# Mutating a minibinder against a PTS EIIA type-4 domain-containing protein

The target was a PTS EIIA type-4 domain-containing protein from *Loigolactobacillus rennini*.

Target sequence: MIAGDNQSMTCIELLSDGVGSFREKLKKYFRNNDSVLALADVKGGTPYNEVLQYYLQSPGYIRLVSGLNLPMLLEVGTKLDQLEHLQDACELAKTSGKNGVEVAIDESNFKNDIEF

Starting binder, the first reference: SEEEDESVLRRLRRLLRMPDVPERVSRLARRRGMELAIIVGNMILEARPDEGIAASIRRAVRRLERRLRRRRAAQ

This is the structural model for those sequences.
């Protein structure tokens, strides 16, 4: 049986009254984890910018990618073993996240228009 | 805000539709000496060694659900 509701929060959350508390938890996290693949939903929020500043001030091995969606996770989770360098994983995440956003098109007409 | 919490909750629930996917990414990252972290809204969700990242996502969902219920009850 899992010990349910008594466990401490497993996330680092920015609360309205506590940027200092957030930063202390983040400092502890990166002190204990010096190689992190960080996938963020959007660029430019405060948690994103704090992680970015950690990378810039203490150049550890952080790979930070925004635009998180399920296609990104699926593609990375499928192909990461095929890549020799984790920087290539950043490019894979970027490309797959972008390709997961499409404008709907009529496939039959599109194919005929392209193939002369 | 309540709108932000609802938006974050929807994104976390979407991740839990396929919890094996973030777990697989976490496992593959660890094989290369890295830890997976997921940043959604004002939260950073870490992969714990003993529970995995899906457990972290589930706890964030429960926290947001409780917070939203409190806000609605106070209205």
């Amino acid at each position: 049986m899992i010990a349910g509701d008594n466990q401490s929060m497993t996330c680092i959350e920015l609360l309205s009254d506590g940027v200092g508390s957030f930063r202390e938890k983040l400092k502890k996290y990166f002190r204990n984890n010096d190689s992190v693949l960080a996938l963020a939903d959007v660029k430019g929020g405060t948690p994103y910018n704090e992680v970015l500043q950690y990378y810039l001030q203490s150049p550890g091995y952080i790979r930070l990618v925004s635009g998180l969606n399920l296609p990104m996770l699926l593609e990375v989770g499928t192909k990461l073993d095929q890549l020799e360098h984790l920087q290539d994983a950043c490019e894979l995440a970027k490309t797959s996240g972008k390709n997961g956003v499409e404008v709907a098109i009529d496939e039959s007409n599109f194919k005929n228009d392209i193939e002369f | 805000s309540e709108e932000e919490d609802e938006s974050v909750l929807r994104r976390l629930r979407r991740l839990l539709r396929m919890p094996d996917v973030p777990e697989r990414v976490s496992r593959l990252a660890r094989r290369r000496g890295m830890e997976l972290a997921i940043i959604v809204g004002n939260m950073i969700l870490e992969a714990r060694p003993d529970e995995g990242i899906a457990a972290s996502i589930r706890r964030a969902v429960r926290r947001l659900e409780r917070r939203l219920r409190r806000r609605r009850a106070a209205q």

All structures and changes in binding described here were computed, not measured.

## Mutant 1

Binder Leu36 was changed to Ala and Arg67 to Lys. Leu36, in the first strand, had packed against target Leu39, while Arg67, in the third helix, had formed a salt bridge with target Glu13.

The binder bearing these mutations was predicted to bind far worse than the reference, which was kept. No reliable pose emerged. Lysine preserves the charge, so lost hydrophobic packing at position 36 was a plausible, though unisolated, cause.

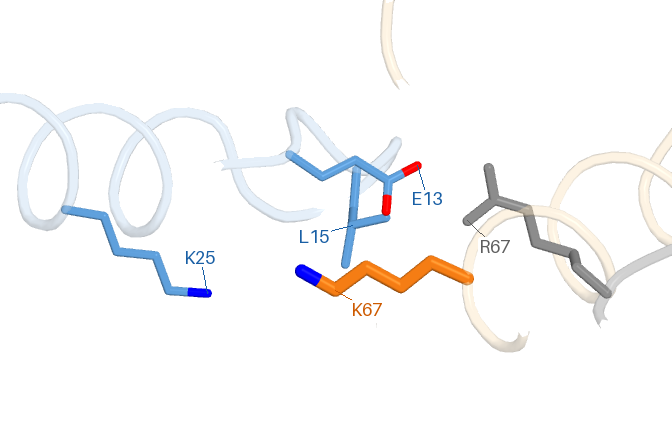
Arg67 to Lys, overlaid on the reference pose near target Glu13, Leu15 and Lys25, with the old side chain gray, the new one orange and target residues blue. Only one of the repeated predictions is pictured each time, with dashes for its possible hydrogen bonds; only those that persist from model to model count as bonds in the text.

## Mutant 2

Ala37 was changed to Ile and Leu45 to Phe. Ala37 had made backbone hydrogen bonds with target Leu37 and Leu39 and touched Ala38. Leu45, in the second strand, had only grazed target Cys11.

These mutations strengthened predicted binding, and the mutant became the reference. Ile37 kept the strand pairing and also reached target Tyr29 and Val36, while Phe45 rested against Cys11. Fuller hydrophobic packing on one or both strands probably outweighed the second helix's lost contacts with target Leu73 and Val76.

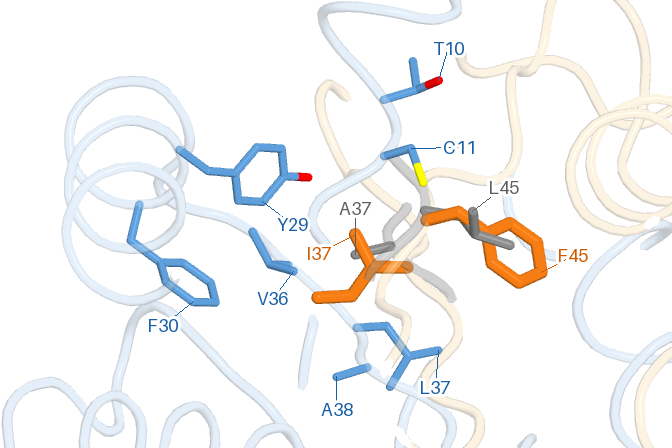
Ala37 to Ile and Leu45 to Phe, with target Cys11, Tyr29, Val36 and Ala38.

## Mutant 3

The mutations were Arg24 to Trp, Asn42 to Tyr and Glu46 to Asn. Helical Arg24 had brushed target Thr78. In the loops, Asn42 had hydrogen-bonded to the backbone of target Leu14, and Glu46 to that of Thr10.

The computed verdict was a large loss of affinity, and the reference stood. No dependable complex was obtained. Tyrosine may have fitted poorly in the turn between the strands, although either companion could have contributed.

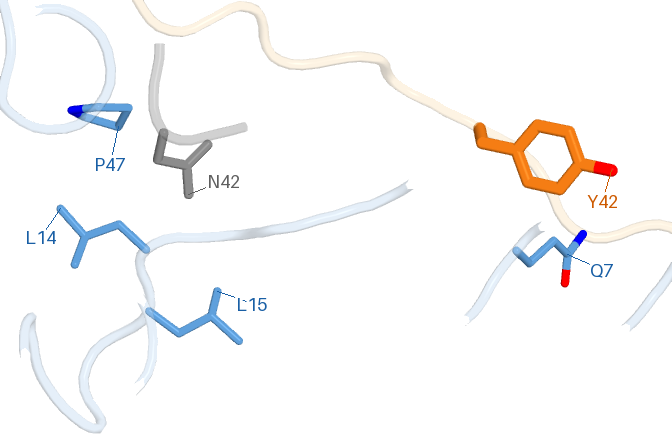
Asn42 to Tyr, overlaid on the reference pose near target Leu14, Leu15 and Pro47.

## Mutant 4

Arg32 and Met34 were each changed to Leu, and Ile37 to Val. Arg32, in the second helix, had touched target Glu84; Met34, in the following loop, had lain against target Leu80, His85 and Leu86. Ile37 had contacted target Tyr29, Val36 and Ala38.

This binder was expected to bind far worse and was discarded. Its placement was uncertain. Since even alanine had allowed docking at position 37, valine's smaller size alone seemed an insufficient explanation.

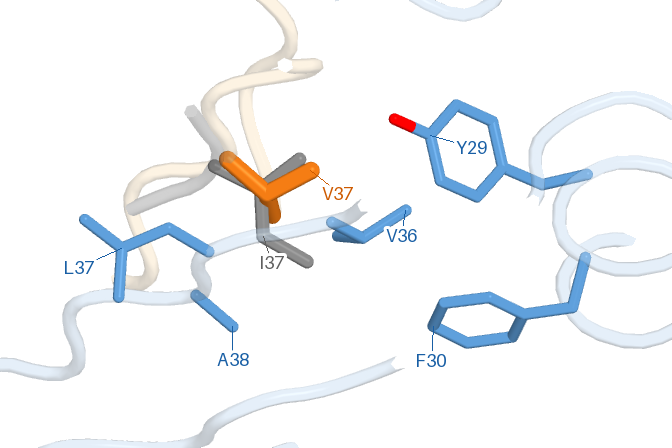
Ile37 to Val, with target Tyr29, Val36 and Ala38.

## Mutant 5

Ile39 was changed to Phe and Arg59 to Val. Strand residue Ile39 had paired with target Leu39 and Asp41 and packed against Ala40, Tyr48 and Val51. Helical Arg59 had grazed target Gln7.

The pair weakened modelled binding and was not retained. Phe39 kept its predecessor's contacts and added target Ala38, Pro47 and Leu64, while Val59 skimmed Thr10. However, binder Val40 lost touch with target Asp41, and binder Arg63 lost its packing on Glu13. The larger ring may have displaced its neighbours.

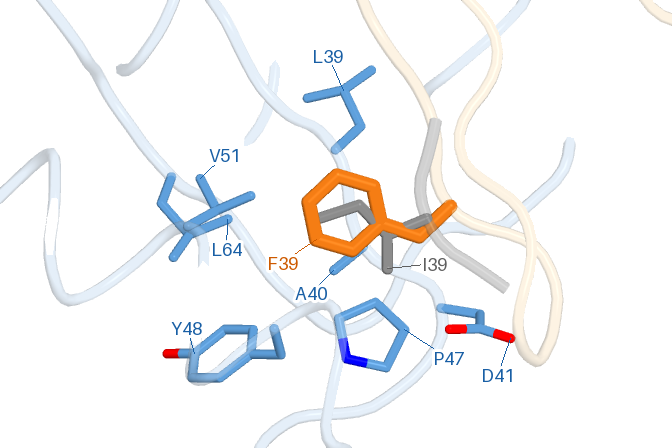
Ile39 to Phe, with target Ala40, Pro47, Tyr48, Val51 and Leu64.

## Mutant 6

The mutations were Glu3 to Ala, Pro22 to Ile and Glu46 to Ala. The first two residues, both helical, had made no lasting target contact. Glu46 had packed and paired with target Thr10.

The prediction was a gain in affinity, and this mutant became the reference. Ala46 kept the backbone bond and touched target Tyr29; Ala3 stayed clear of the target. Ile22 brushed target Leu73, and binder Val21 and Val25 regained their packing on that target helix. Removing proline may have steadied the binder's helix, but no mutation was tested alone.

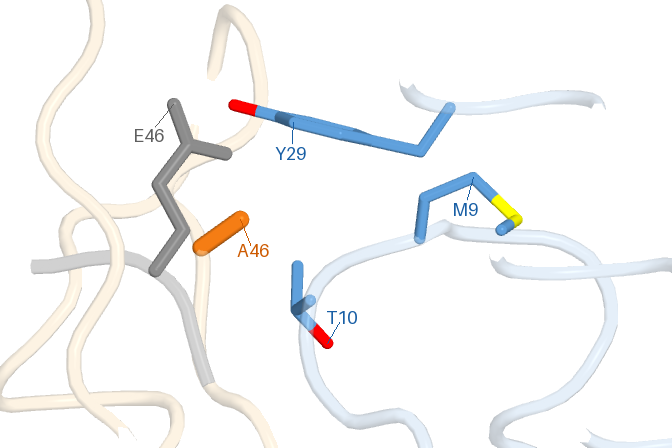
Glu46 to Ala, with target Met9, Thr10 and Tyr29.

## Mutant 7

Glu51, a loop residue that had scarcely touched target Thr10, was changed to Phe.

The binder bearing Phe51 was predicted to bind better and became the reference. The ring packed against Thr10, probably covering the threonine's nonpolar surface better than a charged glutamate could. Contacts around binder Arg32 and Met34 also rearranged.

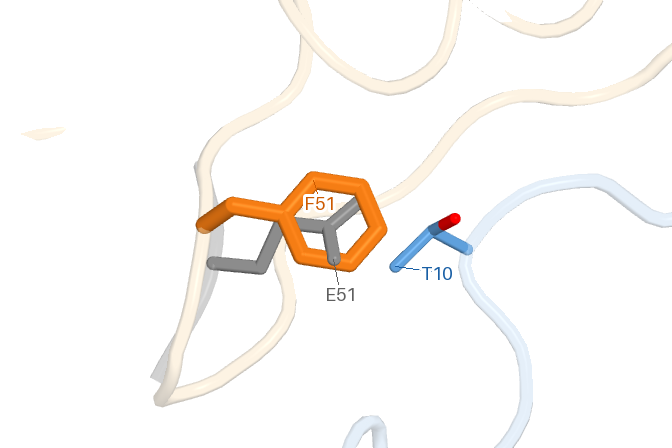
Glu51 to Phe, beside target Thr10.

## Mutant 8

Phe45, which had packed against target Cys11, was changed to Met.

This mutation made predicted binding much weaker, so Phe45 was kept. Met45 found no stable target contact, and the binder shifted position. A flexible, unbranched side chain may have supported the second strand less well than a ring or a branched one.

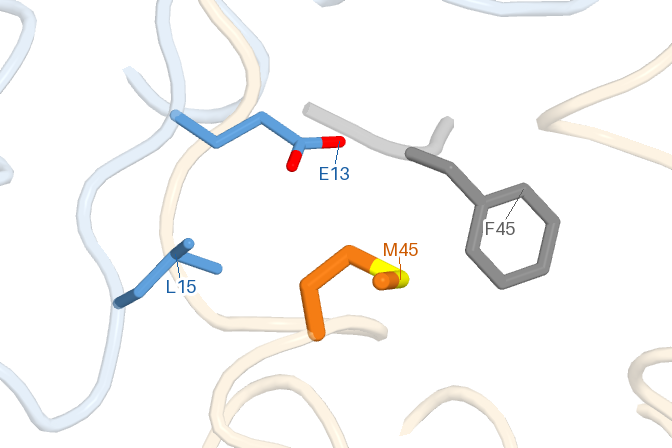
Phe45 to Met, with the earlier binder superposed on the mutant's pose, near target Glu13 and Leu15.

## Mutant 9

Ile37 was changed to Leu and Ile39 to Tyr. Both had paired with the target's strand, Ile37 packing against target Tyr29, Val36 and Ala38, and Ile39 against Ala40 and Val51.

The calculation indicated a large loss of affinity, and the reference was unchanged. No credible pose remained. Both mutations removed β-branching, which favors strands, and tyrosine may have crowded a largely nonpolar site, as was suspected for Phe39.

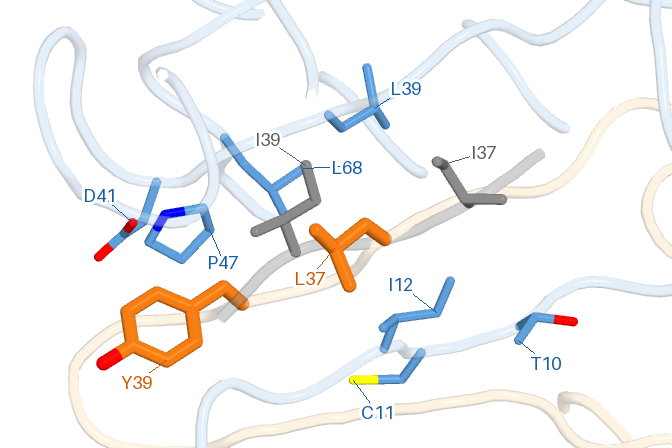
Ile37 to Leu and Ile39 to Tyr, with target Ile12, Leu39, Asp41 and Pro47.

## Mutant 10

The mutations were Met18 to Arg, Ile37 to Val and Ala46 to Gly. Loop residue Met18 had packed against target Leu70 and Leu74. Ile37 and Ala46 had both touched target Tyr29 while pairing with the target's backbone.

This binder was predicted to bind far worse than the reference and was dropped. It could not be placed reliably. A charge beside the leucines, or a loop loosened by glycine, could have been responsible; Val37 again could not be judged separately.

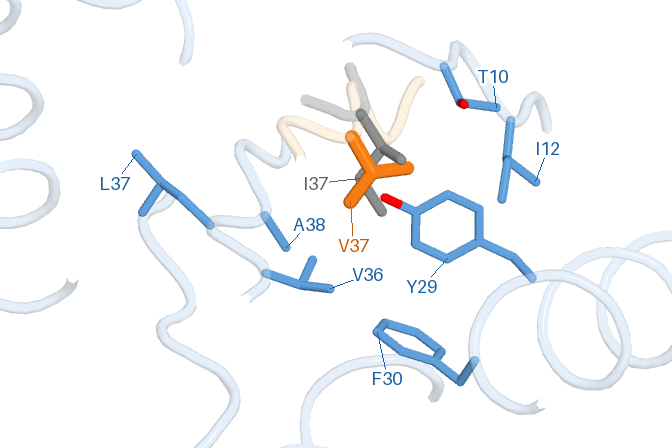
Ile37 to Val, with target Tyr29, Phe30, Val36 and Ala38.

## Mutant 11

Ala47, a loop residue in marginal contact with target Thr10, was changed to Tyr.

The mutation left predicted binding about the same and was not adopted. Tyr47 also only brushed Thr10, suggesting that the added ring found little to cover.

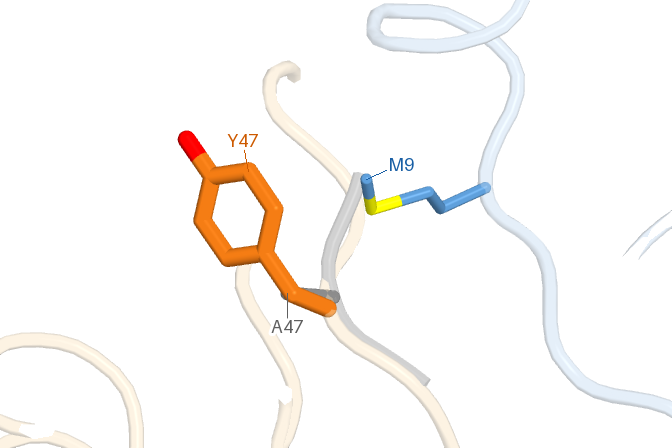
Ala47 to Tyr, near target Met9.

## Mutant 12

Leu36, which had packed against target Leu39, was changed to Val.

The model suggested no real difference in affinity, and Leu36 stayed. Val36 contacted target Leu37 as well as Leu39, and the second helix adjusted its contacts. A smaller branched hydrophobic residue apparently sufficed here.

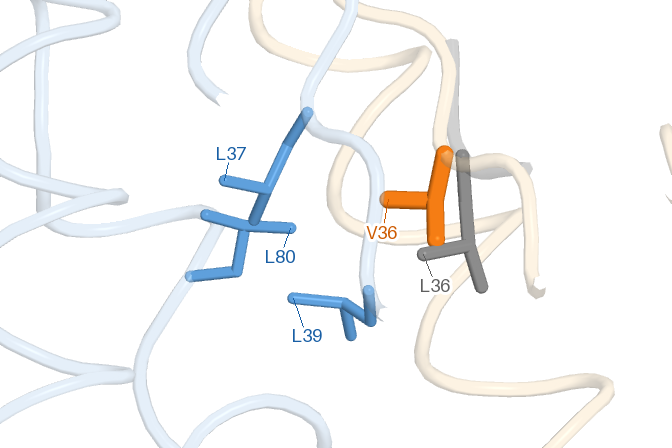
Leu36 to Val, with target Leu37, Leu39 and Leu80.

## Mutant 13

Arg32 was changed to Met and Glu35 to Gly. Arg32 had touched target Asp81 and hydrogen-bonded to the backbone of Leu83. Glu35, in the first strand, had paired with target Ser35 and Leu37 and touched Asn33.

The binder bearing both was expected to bind far worse and was set aside. No trustworthy pose was found. Methionine cannot supply arginine's side-chain hydrogen bond, and glycine may have frayed the strand.

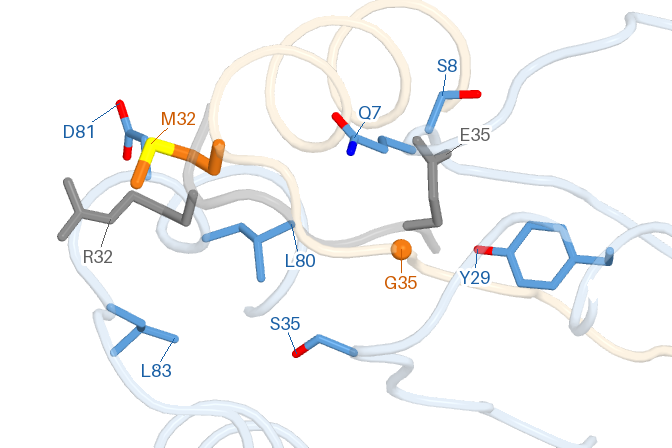
Glu35 to Gly and Arg32 to Met, with target Ser35, Leu80, Asp81 and Leu83.

## Mutant 14

The mutations were Arg32 to Trp, Met43 to Lys and Phe45 to Ser. Arg32 had engaged target Asp81 and Leu83. On the second strand, Met43 had packed against target Cys11 and Glu13, and Phe45 against Cys11.

Together they sharply weakened computed binding, and the reference stood. The binder's position was unresolved. Polar replacements probably stripped Cys11 of its hydrophobic cover, although Trp32 may also have mattered.

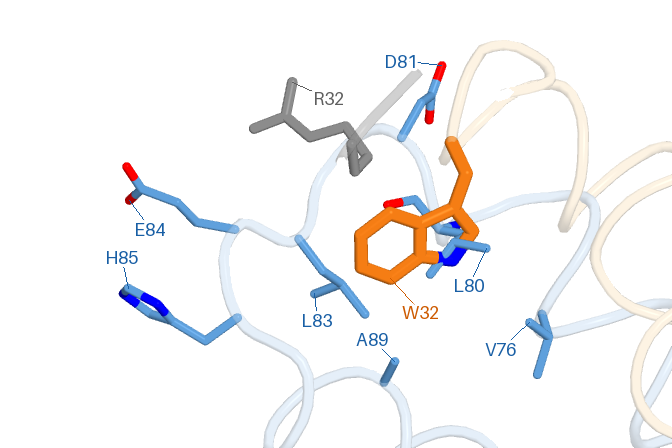
Arg32 to Trp, overlaid on the reference pose near target Leu80, Asp81, Leu83 and Glu84.

## Mutant 15

Arg32 and Ile37 were each changed to Leu, and Ala47 to Met. Arg32 had bonded to target Leu83, Ile37 had packed against target Tyr29, Val36 and Ala38, and Ala47 had grazed target Thr10.

The prediction was a large drop in affinity, so none was carried forward. Docking was inconclusive. Because position 47 had tolerated tyrosine, the mutations at 32 and 37 were the likelier causes.

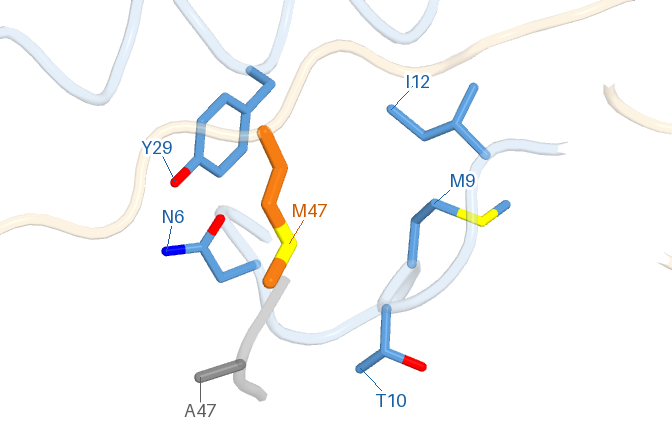
Ala47 to Met, overlaid on the reference pose near target Met9, Thr10 and Tyr29.

## Mutant 16

Phe45 and Ala46 were each changed to Ile, and Ser56 to Gly. Phe45 had packed against target Cys11, Ala46 had contacted target Thr10 and Tyr29, and helical Ser56 had hydrogen-bonded to Thr10.

This binder was predicted to bind about as well as the reference, which was retained. Ile45 only grazed Thr10 and Cys11, and Gly56 lost the hydrogen bond. Ile46 kept its backbone pairing and packed against target Met9, Thr10 and Tyr29, perhaps offsetting those losses.

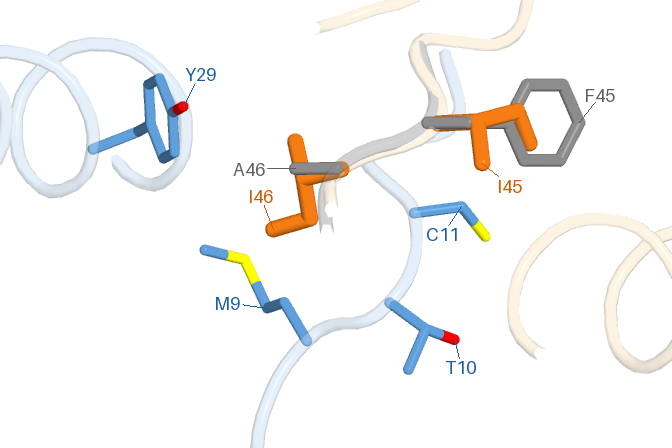
Ala46 to Ile and Phe45 to Ile, with target Met9, Thr10, Cys11 and Tyr29.

## What the predictions favored

Mutant 7 was the best design, predicted to bind far better than the starting binder. It carried Glu3 to Ala, Pro22 to Ile, Ala37 to Ile, Leu45 to Phe, Glu46 to Ala and Glu51 to Phe.

Final sequence: SEAEDESVLRRLRRLLRMPDVIERVSRLARRRGMELIIIVGNMIFAARPDFGIAASIRRAVRRLERRLRRRRAAQ

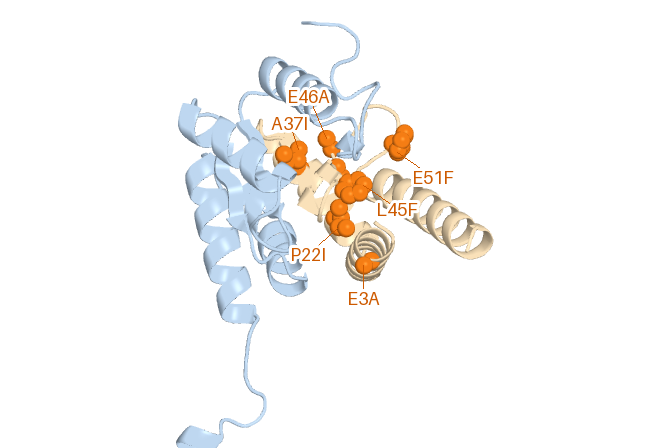
The final complex, with the target pale blue, the binder pale orange and side chains differing from the start as orange spheres.

The predictions favored a binder that paired backbones with two target segments, Ser35 to Asp41 and Thr10 to Leu14. Hydrophobic side chains supported this pairing: Leu or Val at binder position 36, Ile at 37 and 39, Met43 and Phe45 over target Cys11, and Ile44 against target Phe22, Leu26 and Pro47. Phe51 on target Thr10 was the only isolated improvement.

Binder Met18, Val21, Val25, Leu28 and Met34 covered the hydrophobic surface between target Leu70 and Leu86. Among polar contacts, binder Arg11 met target Asp41, Arg63 and Arg67 met target Glu13, and Arg32 and Asn42 bonded to the target's backbone.

The clearest mutation to avoid was Phe45 to Met. The predictions also disfavored aromatics at 39, Leu or Val at 37, loss of Arg32, glycine at 35 or 46, and polar residues at 18, 43 or 45, although these were tested only in combination. Extra bulk helped only selectively: a ring improved predicted binding at 51 but made no real difference at 47.